# Mutating a nanobody against Trichinella late endosomal/lysosomal adaptor and MAPK and MTOR activator 5

Target sequence: MEKLFLEKFSEICGSHGITGCLCADQQGLCVAANGDLTNKNTAEITRLYHLACTLDPNNGDKPKVLLEHGSESLFITQVDQLTVAFKR

Starting nanobody (VHH): QVQLVESGGGLVQSGDSLRLSCTASGRKASDFFWGWYRQAPGKRRELVADIASSGNTLYADSVKGRFTISRDNTKDTVYLQMNSLKPEDTAVYYCNALDIYDVPDYWGKGTQVTVSS

The predicted pose of the binder on its target:
């Protein structure tokens, strides 16, 4: 059930150096956001991840996107049908 | 069920090097974050180094330039190369792997690192 994932999700902020986390559903709606990421970031993160998926449409594995700037980074991946982002 | 087993700790002198290993058993270690924490007596557990599945690394300021984290997914192992060790590095070092598919975080039992002056 997604409730257990969402409980784990909130624990992730504050571990492994993560300062923000966001989770969006298949329709691009924010399911959860904590820390330095908010619902305002959902559309851009979802679009960026979708674009990354189109770069290798024949690959069965979903991509992982890493954006780095100085000491900050944004990591975007897919968990089941959810788009998940971590900022650190 | 996944187990994390740390090894490589011990007693060394200031300036020495150690390499810690943490091996995952039970299922493939394709976790998003895999890292090392340490806890000295009377202190809170602190992040030492972390490596994301992307290869992105993060280090505590106190260890930058001295410690290097790496992972070998073919062996399901993460390594912490600790150079130029100082007495302040004395702590129990814990391995932790975070896979957001699984409910519990995976923590090792810890390995003692003691650095004498």
């Amino acid at each position: 059930m997604e409730k257990l994932f969402l409980e784990k999700f909130s624990e992730i902020c504050g571990s492994h150096g993560i300062t923000g986390c966001l989770c969006a559903d298949q329709q691009g709606l924010c399911v959860a956001a904590n820390g330095d990421l908010t619902n305002k970031n959902t559309a851009e993160i979802t679009r960026l991840y979708h674009l990354a998926c189109t770069l290798d449409p024949n690959n069965g594995d979903k991509p992982k996107v890493l954006l780095e700037h100085g000491s900050e980074s944004l990591f975007i991946t897919q968990v089941d049908q959810l788009t998940v982002a971590f900022k650190r | 069920q996944v187990q994390l087993v740390e090894s490589g700790g011990g007693l060394v002198q200031s300036g020495d090097s150690l390499r810690l290993s943490c091996t995952a058993s039970g299922r493939k270690a394709s976790d998003f974050f895999w890292g090392w924490y340490r806890q000295a007596p009377g202190k809170r557990r602190e992040l030492v180094a972390d490596i994301a599945s992307s290869g992105n690394t993060l280090y505590a300021d106190s260890v930058k330039g001295r410690f290097t984290i790496s992972r070998d997914n073919t062996k399901d192992t993460v390594y912490l190369q600790m150079n130029s060790l100082k007495p302040e590095d004395t702590a129990v070092y814990y391995c932790n792997a975070l896979d957001i598919y699984d409910v519990p975080d995976y923590w090792g039992k810890g390995t003692q690192v003691t650095v004498s002056s």

The site spanned a helix (F5, K8, I12), the following loop (H16, G17, I18) and strands bearing F75, T77, V79, F86 and R88. Binder Y37, D50 and N96 hydrogen-bonded to target H16, binder D50 formed a salt bridge with target R88, and binder F33 and I100 packed against hydrophobic side chains. Numbering is sequential along each chain, not an antibody scheme.

All structures and binding outcomes here were computed, not measured. Each variant was made from, and compared with, the best design up to that point, called the parent sequence.

## S54->T/Y101->F/V103->L

In the prediction, S54->T/Y101->F/V103->L seemed not to matter for binding. The pose shifted, and CDR3 residue 101 left target V79 for K64, V65, F75 and T77. However, binder T54 and L103 only grazed the target, and binder F32 lost target T77 and V79. Gains and losses may have cancelled.

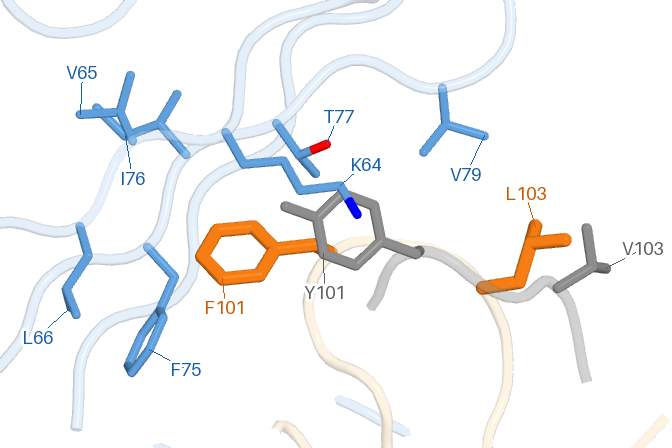
Y101->F and V103->L near target K64, F75 and T77, with the old binder laid onto the new pose (old side chains gray, new ones orange, target residues blue). Here and below, any dashes link polar atoms that lie close in one sampled model; the discussion ignores those that don't recur across predictions.

## Y101->F

Predicted binding by the Y101->F variant resembled that of the parent sequence. Without its hydroxyl, the ring kept target V79 and also touched F5 and L82, a hydrophobic setting that brought no clear benefit.

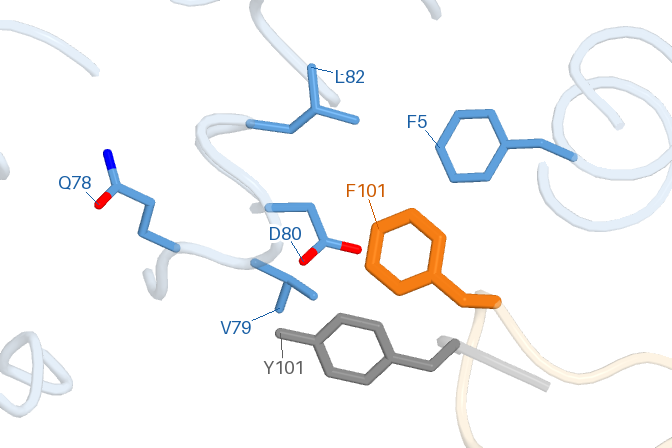
Y101->F beside target F5, V79 and L82.

## D50->N/L98->A/D102->T

By the model's reckoning, D50->N/L98->A/D102->T was a weaker binder than the parent sequence. It had no reliable pose. In CDR2, N50 lacked the charge that had paired with target R88, while in CDR3, A98 was probably too short to cover target K8, I12 and H16. Either could explain the decline; binder D102 had only brushed target K8.

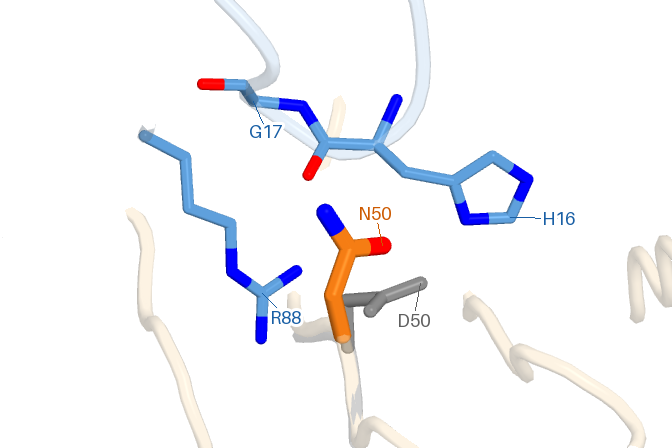
D50->N with target H16, G17 and R88, overlaid on the parent's pose.

## F33->V/L58->D/Y101->L

Predicted binding worsened with F33->V/L58->D/Y101->L, and the model could not place the nanobody confidently. The CDR1 ring of F33 had lain against target H16, I18, F86 and R88, binder L58 against G17 and R88, and binder Y101 against V79. All the replacements offered less nonpolar surface, a plausible shared cost.

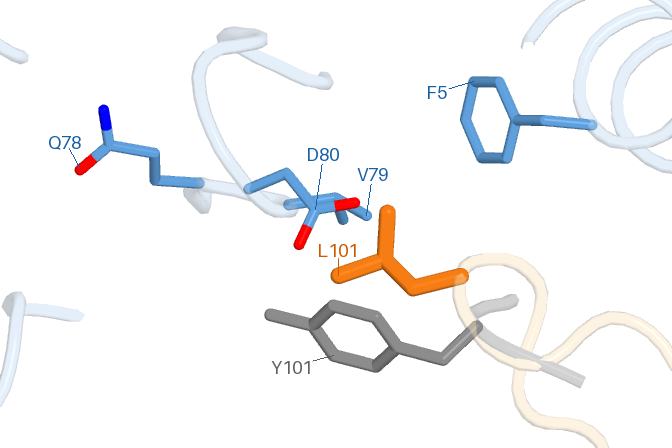
Y101->L near target F5 and V79, overlaid on the parent's pose.

## F33->V/N96->D/V103->L

F33->V/N96->D/V103->L seemed to hurt binding in the model, leaving the pose uncertain. Besides losing the F33 ring, it put a charge on binder residue 96, whose neutral amide had hydrogen-bonded to target H16. The effect of lengthening binder V103, previously against target L4, could not be separated.

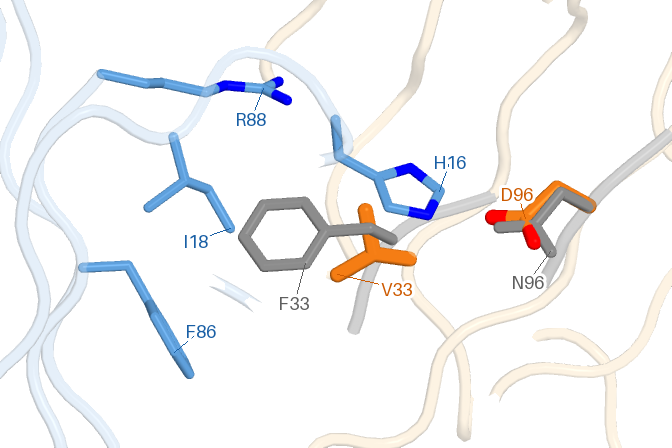
F33->V and N96->D around target H16, I18, F86 and R88, overlaid on the parent's pose.

## F33->K/S53->P/I100->Y

Computed binding by F33->K/S53->P/I100->Y trailed that of the parent sequence, with no dependable pose. K33 brought a positive charge toward target R88, and P53 removed a hydrogen bond to target K64. Y100 may have been too bulky and polar for the patch that isoleucine had occupied among target F5, I12, V79, V84 and F86.

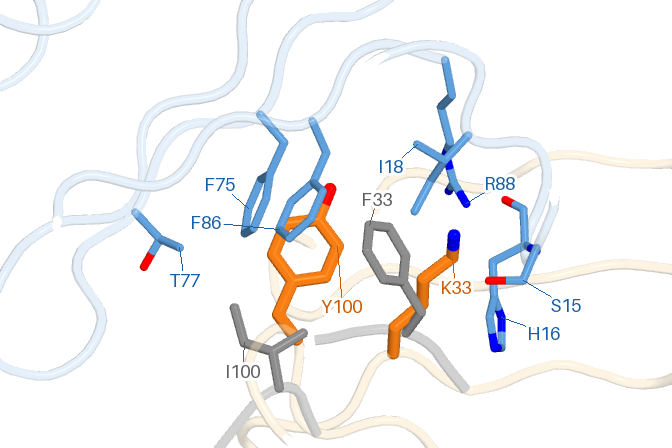
I100->Y and F33->K near target H16, F75, F86 and R88, overlaid on the parent's pose.

## F33->I/S53->L/I100->V

The model rated F33->I/S53->L/I100->V a weaker binder than the parent sequence and settled on no convincing pose. Binder residues 33 and 100 stayed hydrophobic but shrank, and L53 could not hydrogen-bond to target K64. Shape may have mattered as well as hydrophobicity.

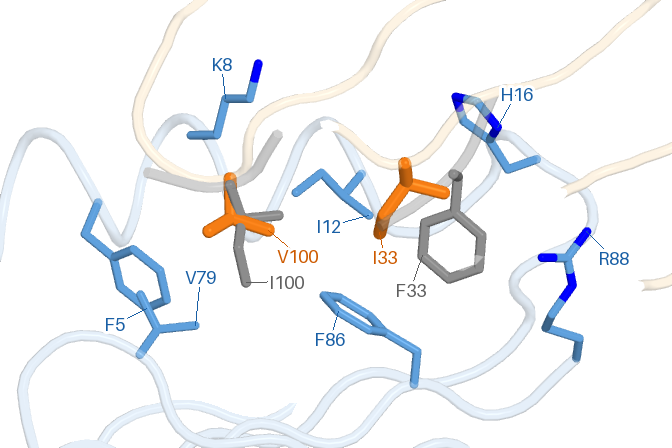
I100->V and F33->I among target F5, I12, H16 and F86.

## S54->T

Modelled binding held with S54->T. This CDR2 residue kept its contact with target F75 and, with an extra methyl group, reached L66 too. The gain was apparently too small to count, and the parent sequence stayed unchanged.

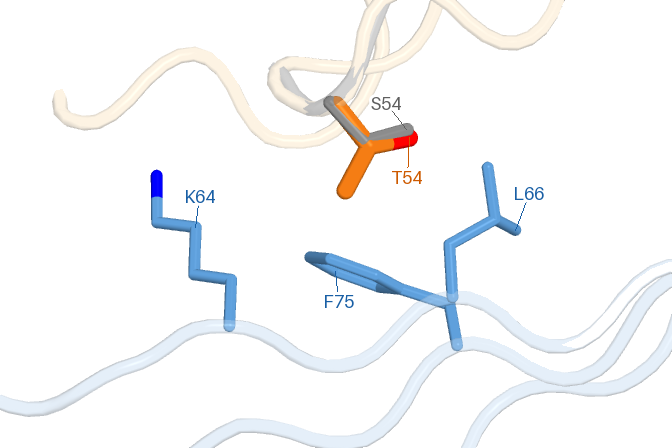
S54->T beside target K64, L66 and F75.

## G35->Y

G35->Y appeared to harm predicted binding, and no trustworthy pose emerged. This CDR1 glycine had sat just within reach of target H16. A tyrosine probably crowded the space the histidine occupied.

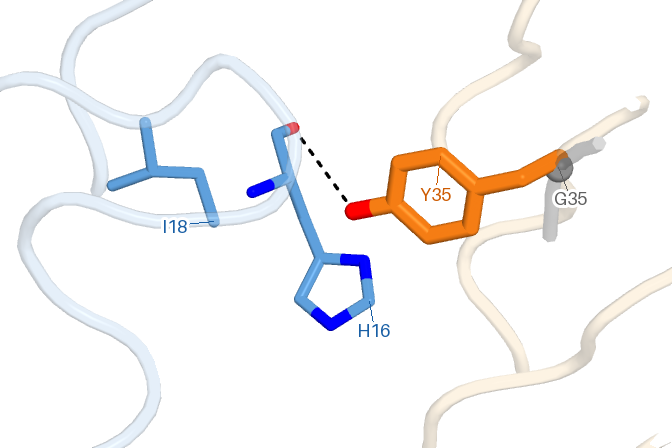
G35->Y near target H16 and I18.

## S54->T/V103->L/P104->E

Predicted binding by S54->T/V103->L/P104->E far surpassed that of the parent sequence, and the variant became the new parent. Where binder V103 had touched target L4, L103 nestled among F5, F9, I12, V84 and F86, a hydrophobic pocket well suited to leucine. The pose shifted: binder F33, I100 and Y101 now lay against target F75, and Y101 also reached K64. Binder F32 again lost target T77 and V79.

Binder T54 touched target L66, E68 and F75, while E104 made no lasting contact. L103 had not filled this pocket in the first variant, which kept P104, so removing the rigid proline may have let CDR3 rearrange.

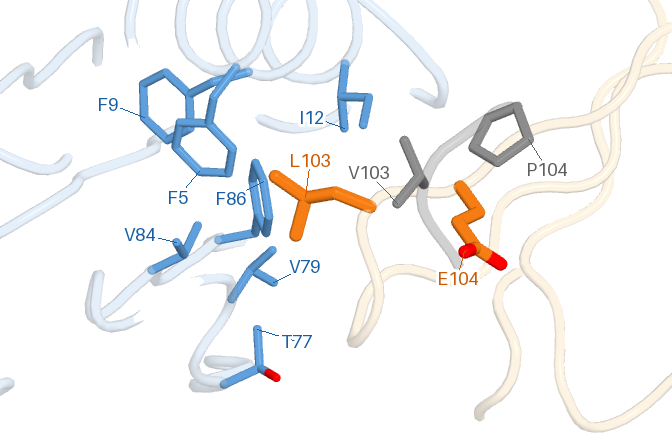
V103->L and P104->E near target F5, F9, I12, V84 and F86, with the old binder laid onto the new pose.

## A52->Y/T54->I/L98->Y

By the model's reckoning, A52->Y/T54->I/L98->Y bound more weakly than the new parent sequence. Binder Y52 reached target F75, I54 traded E68 and F75 for K64, and Y98 added F86. But the pose moved, pulling binder I100 and Y101 off target F75. The larger side chains may have displaced better packing than they supplied.

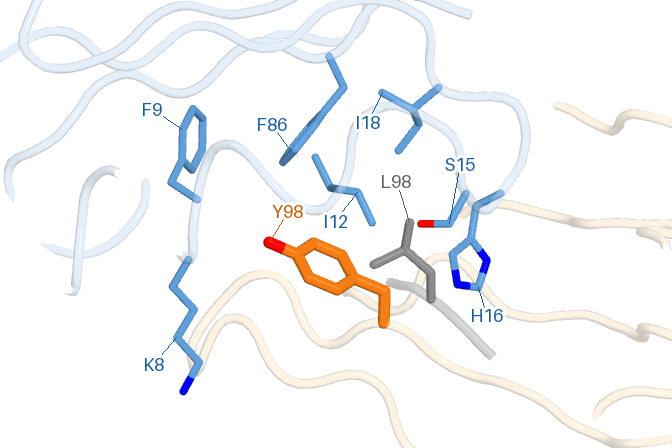
L98->Y beside target I12, H16 and F86.

## A52->V/N96->Y/L98->F

Computed binding worsened sharply with A52->V/N96->Y/L98->F. Binder V52 packed against target R88, and the new rings at 96 and 98 kept their predecessors' partners, H16 and I12. Yet binder Y37 and D50 lost their hydrogen bonds to target H16, and binder F33 lost target R88. Added bulk probably disturbed the network around the histidine.

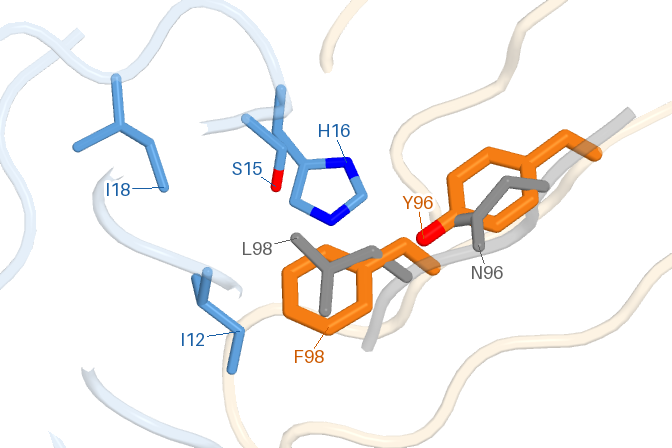
L98->F and N96->Y around target I12 and H16.

## I100->T

In the prediction, I100->T seemed to hurt binding severely. Isoleucine had bridged target F75 and F86; threonine kept F75 but exchanged F86 for K64. Neighbouring binder Y101 lost target F75 and T77, including its backbone hydrogen bond, and a new salt bridge from binder E104 to target K8 did not compensate. A smaller, polar side chain apparently could not anchor the loop between the two rings.

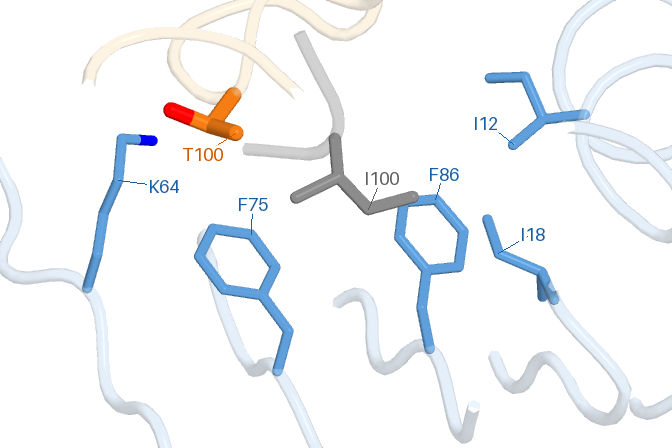
I100->T near target K64, F75 and F86.

## Y101->F

Modelled binding by the Y101->F variant surpassed that of the parent sequence, so the mutation was carried forward. F101 kept target K64, F75 and the backbone hydrogen bond to T77, and added V65 and I76. Losing the hydroxyl perhaps let the ring sit closer to the strands.

The same mutation had been neutral in the starting pose, where the ring lay on target V79. This sequence also differed from the neutral first variant only by P104->E, so that mutation mattered in this background, probably through loop shape.

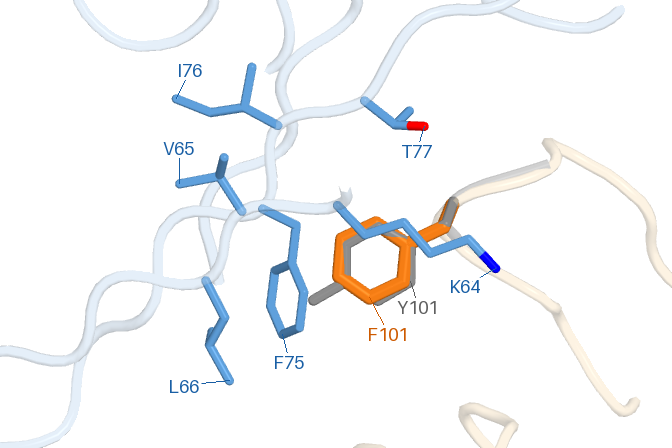
Y101->F against target K64, V65, F75, I76 and T77.

## G35->S

The model judged G35->S a weaker binder than the parent sequence. Serine gained a hydrogen bond to target H16, but binder framework residues Y37 and L47 lost their hold on that histidine. As with tyrosine earlier, there seemed to be no room for a side chain.

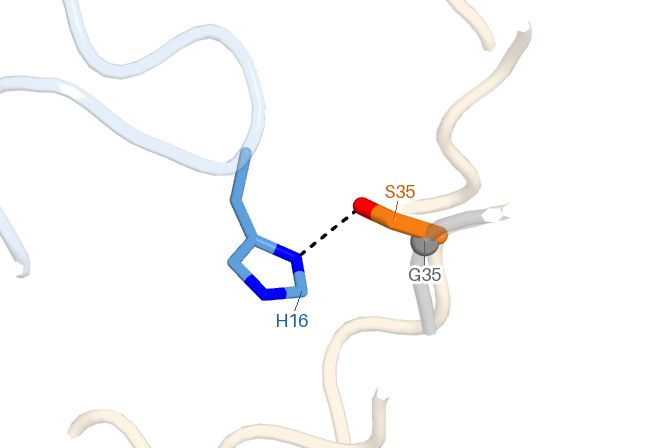
G35->S beside target H16.

## T54->I/L58->Y/I100->R

Predicted binding fell steeply with T54->I/L58->Y/I100->R, and the pose was unresolved. R100 put a long, charged side chain where isoleucine had met target F75 and F86, a likely mismatch. Changes to binder T54, against target L66 and F75, and binder L58, against G17 and R88, may have contributed.

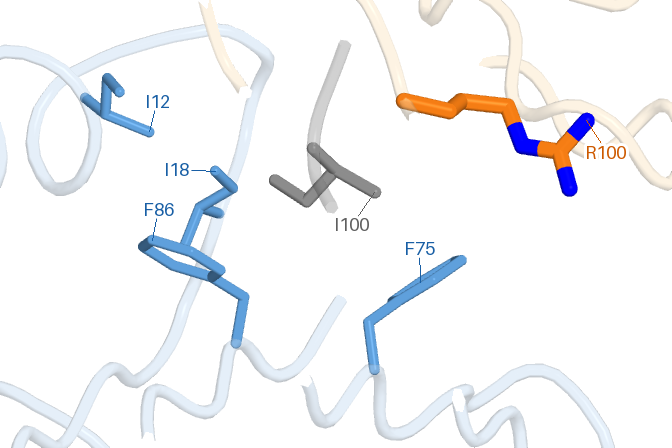
I100->R near target I12, F75 and F86, overlaid on the parent's pose.

## S53->H/T57->R/I100->H

S53->H/T57->R/I100->H seemed very damaging to computed binding and yielded no credible pose. Binder S53 and T57 had only skimmed target F75 and R88, respectively, though R57 might have repelled R88. The polar ring of H100 was a plausible culprit, given the result with threonine alone.

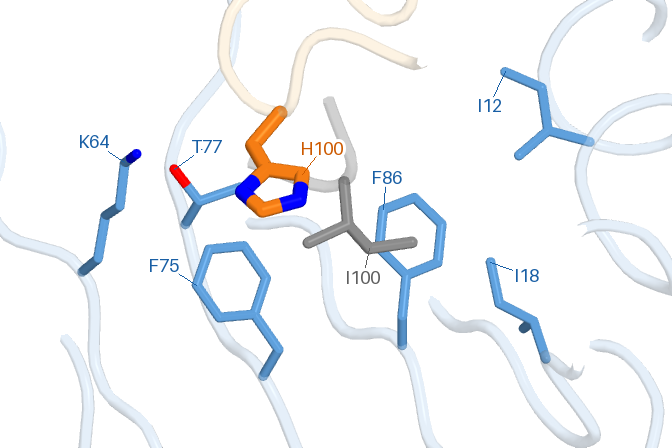
I100->H among target I12, F75 and F86.

## F33->Y

Predicted binding by F33->Y trailed far behind that of the parent sequence, and the model could not position the variant with confidence. Phenylalanine had fitted among target H16, F75 and R88. That a single hydroxyl cost so much suggested a snug site with no room or partner for it.

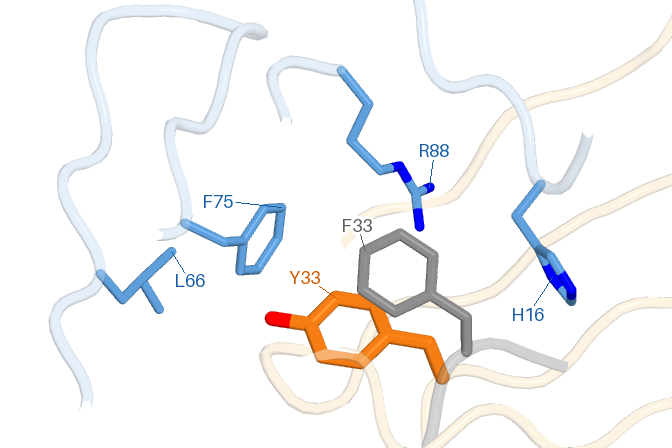
F33->Y among target H16, F75 and R88.

## F33->V/W34->M/D105->S

By the model's reckoning, F33->V/W34->M/D105->S was a far weaker binder than the parent sequence. It docked differently, with binder V33 on target L51, M34 brushing target R47 and S105 hydrogen-bonded to target E44. Losing both the F33 ring and binder D105's salt bridge to target K8 may have undone the earlier pose, as might replacing the normally buried W34.

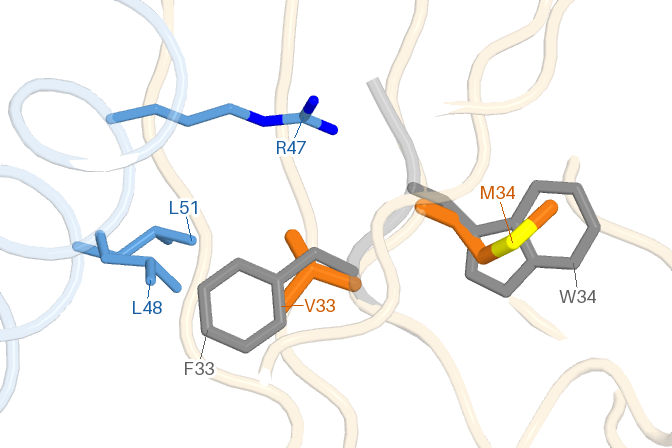
F33->V and W34->M near target R47, L48 and L51, with the old binder laid onto the new pose.

## The final design

The best design carried S54->T/Y101->F/V103->L/P104->E. It was predicted to bind far better than the starting nanobody, although its modelled interface was only moderately confident.

Final sequence: QVQLVESGGGLVQSGDSLRLSCTASGRKASDFFWGWYRQAPGKRRELVADIASTGNTLYADSVKGRFTISRDNTKDTVYLQMNSLKPEDTAVYYCNALDIFDLEDYWGKGTQVTVSS

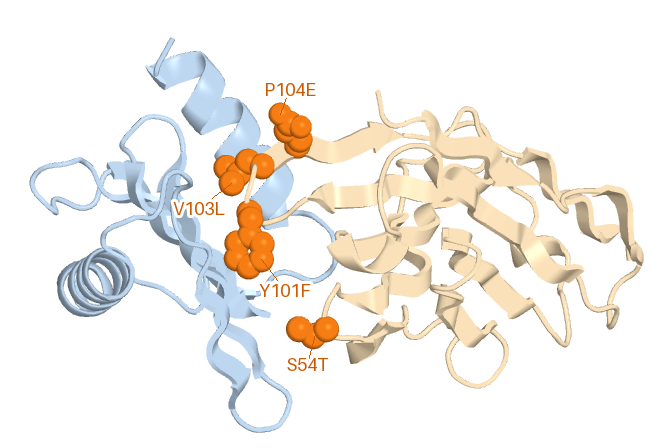
The final complex, with the target pale blue, the binder pale orange and the side chains that differ from the start as orange spheres.

## What this target wants from a binder

The predictions favored a hydrophobic CDR3: leucine at 103 in the pocket of target F5, F9, I12, V84 and F86, isoleucine at 100 between target F75 and F86, and phenylalanine at 101 along the strands by target K64 and T77. They preferred glutamate to proline at binder position 104, despite its lack of steady contact.

They also favored preserving the fit around target H16, with phenylalanine at binder position 33, glycine at 35, leucines at 47 and 98, and hydrogen bonds from Y37, D50 and N96. Binder D50 and D105 paired with target R88 and K8, though neither was tested alone. Binder position 54 tolerated serine or threonine.

The predictions argued against replacing binder F33, even with tyrosine, against polar or charged residues at 100, and against added bulk around target H16. New contacts did not improve predicted binding when they came at the expense of these anchors.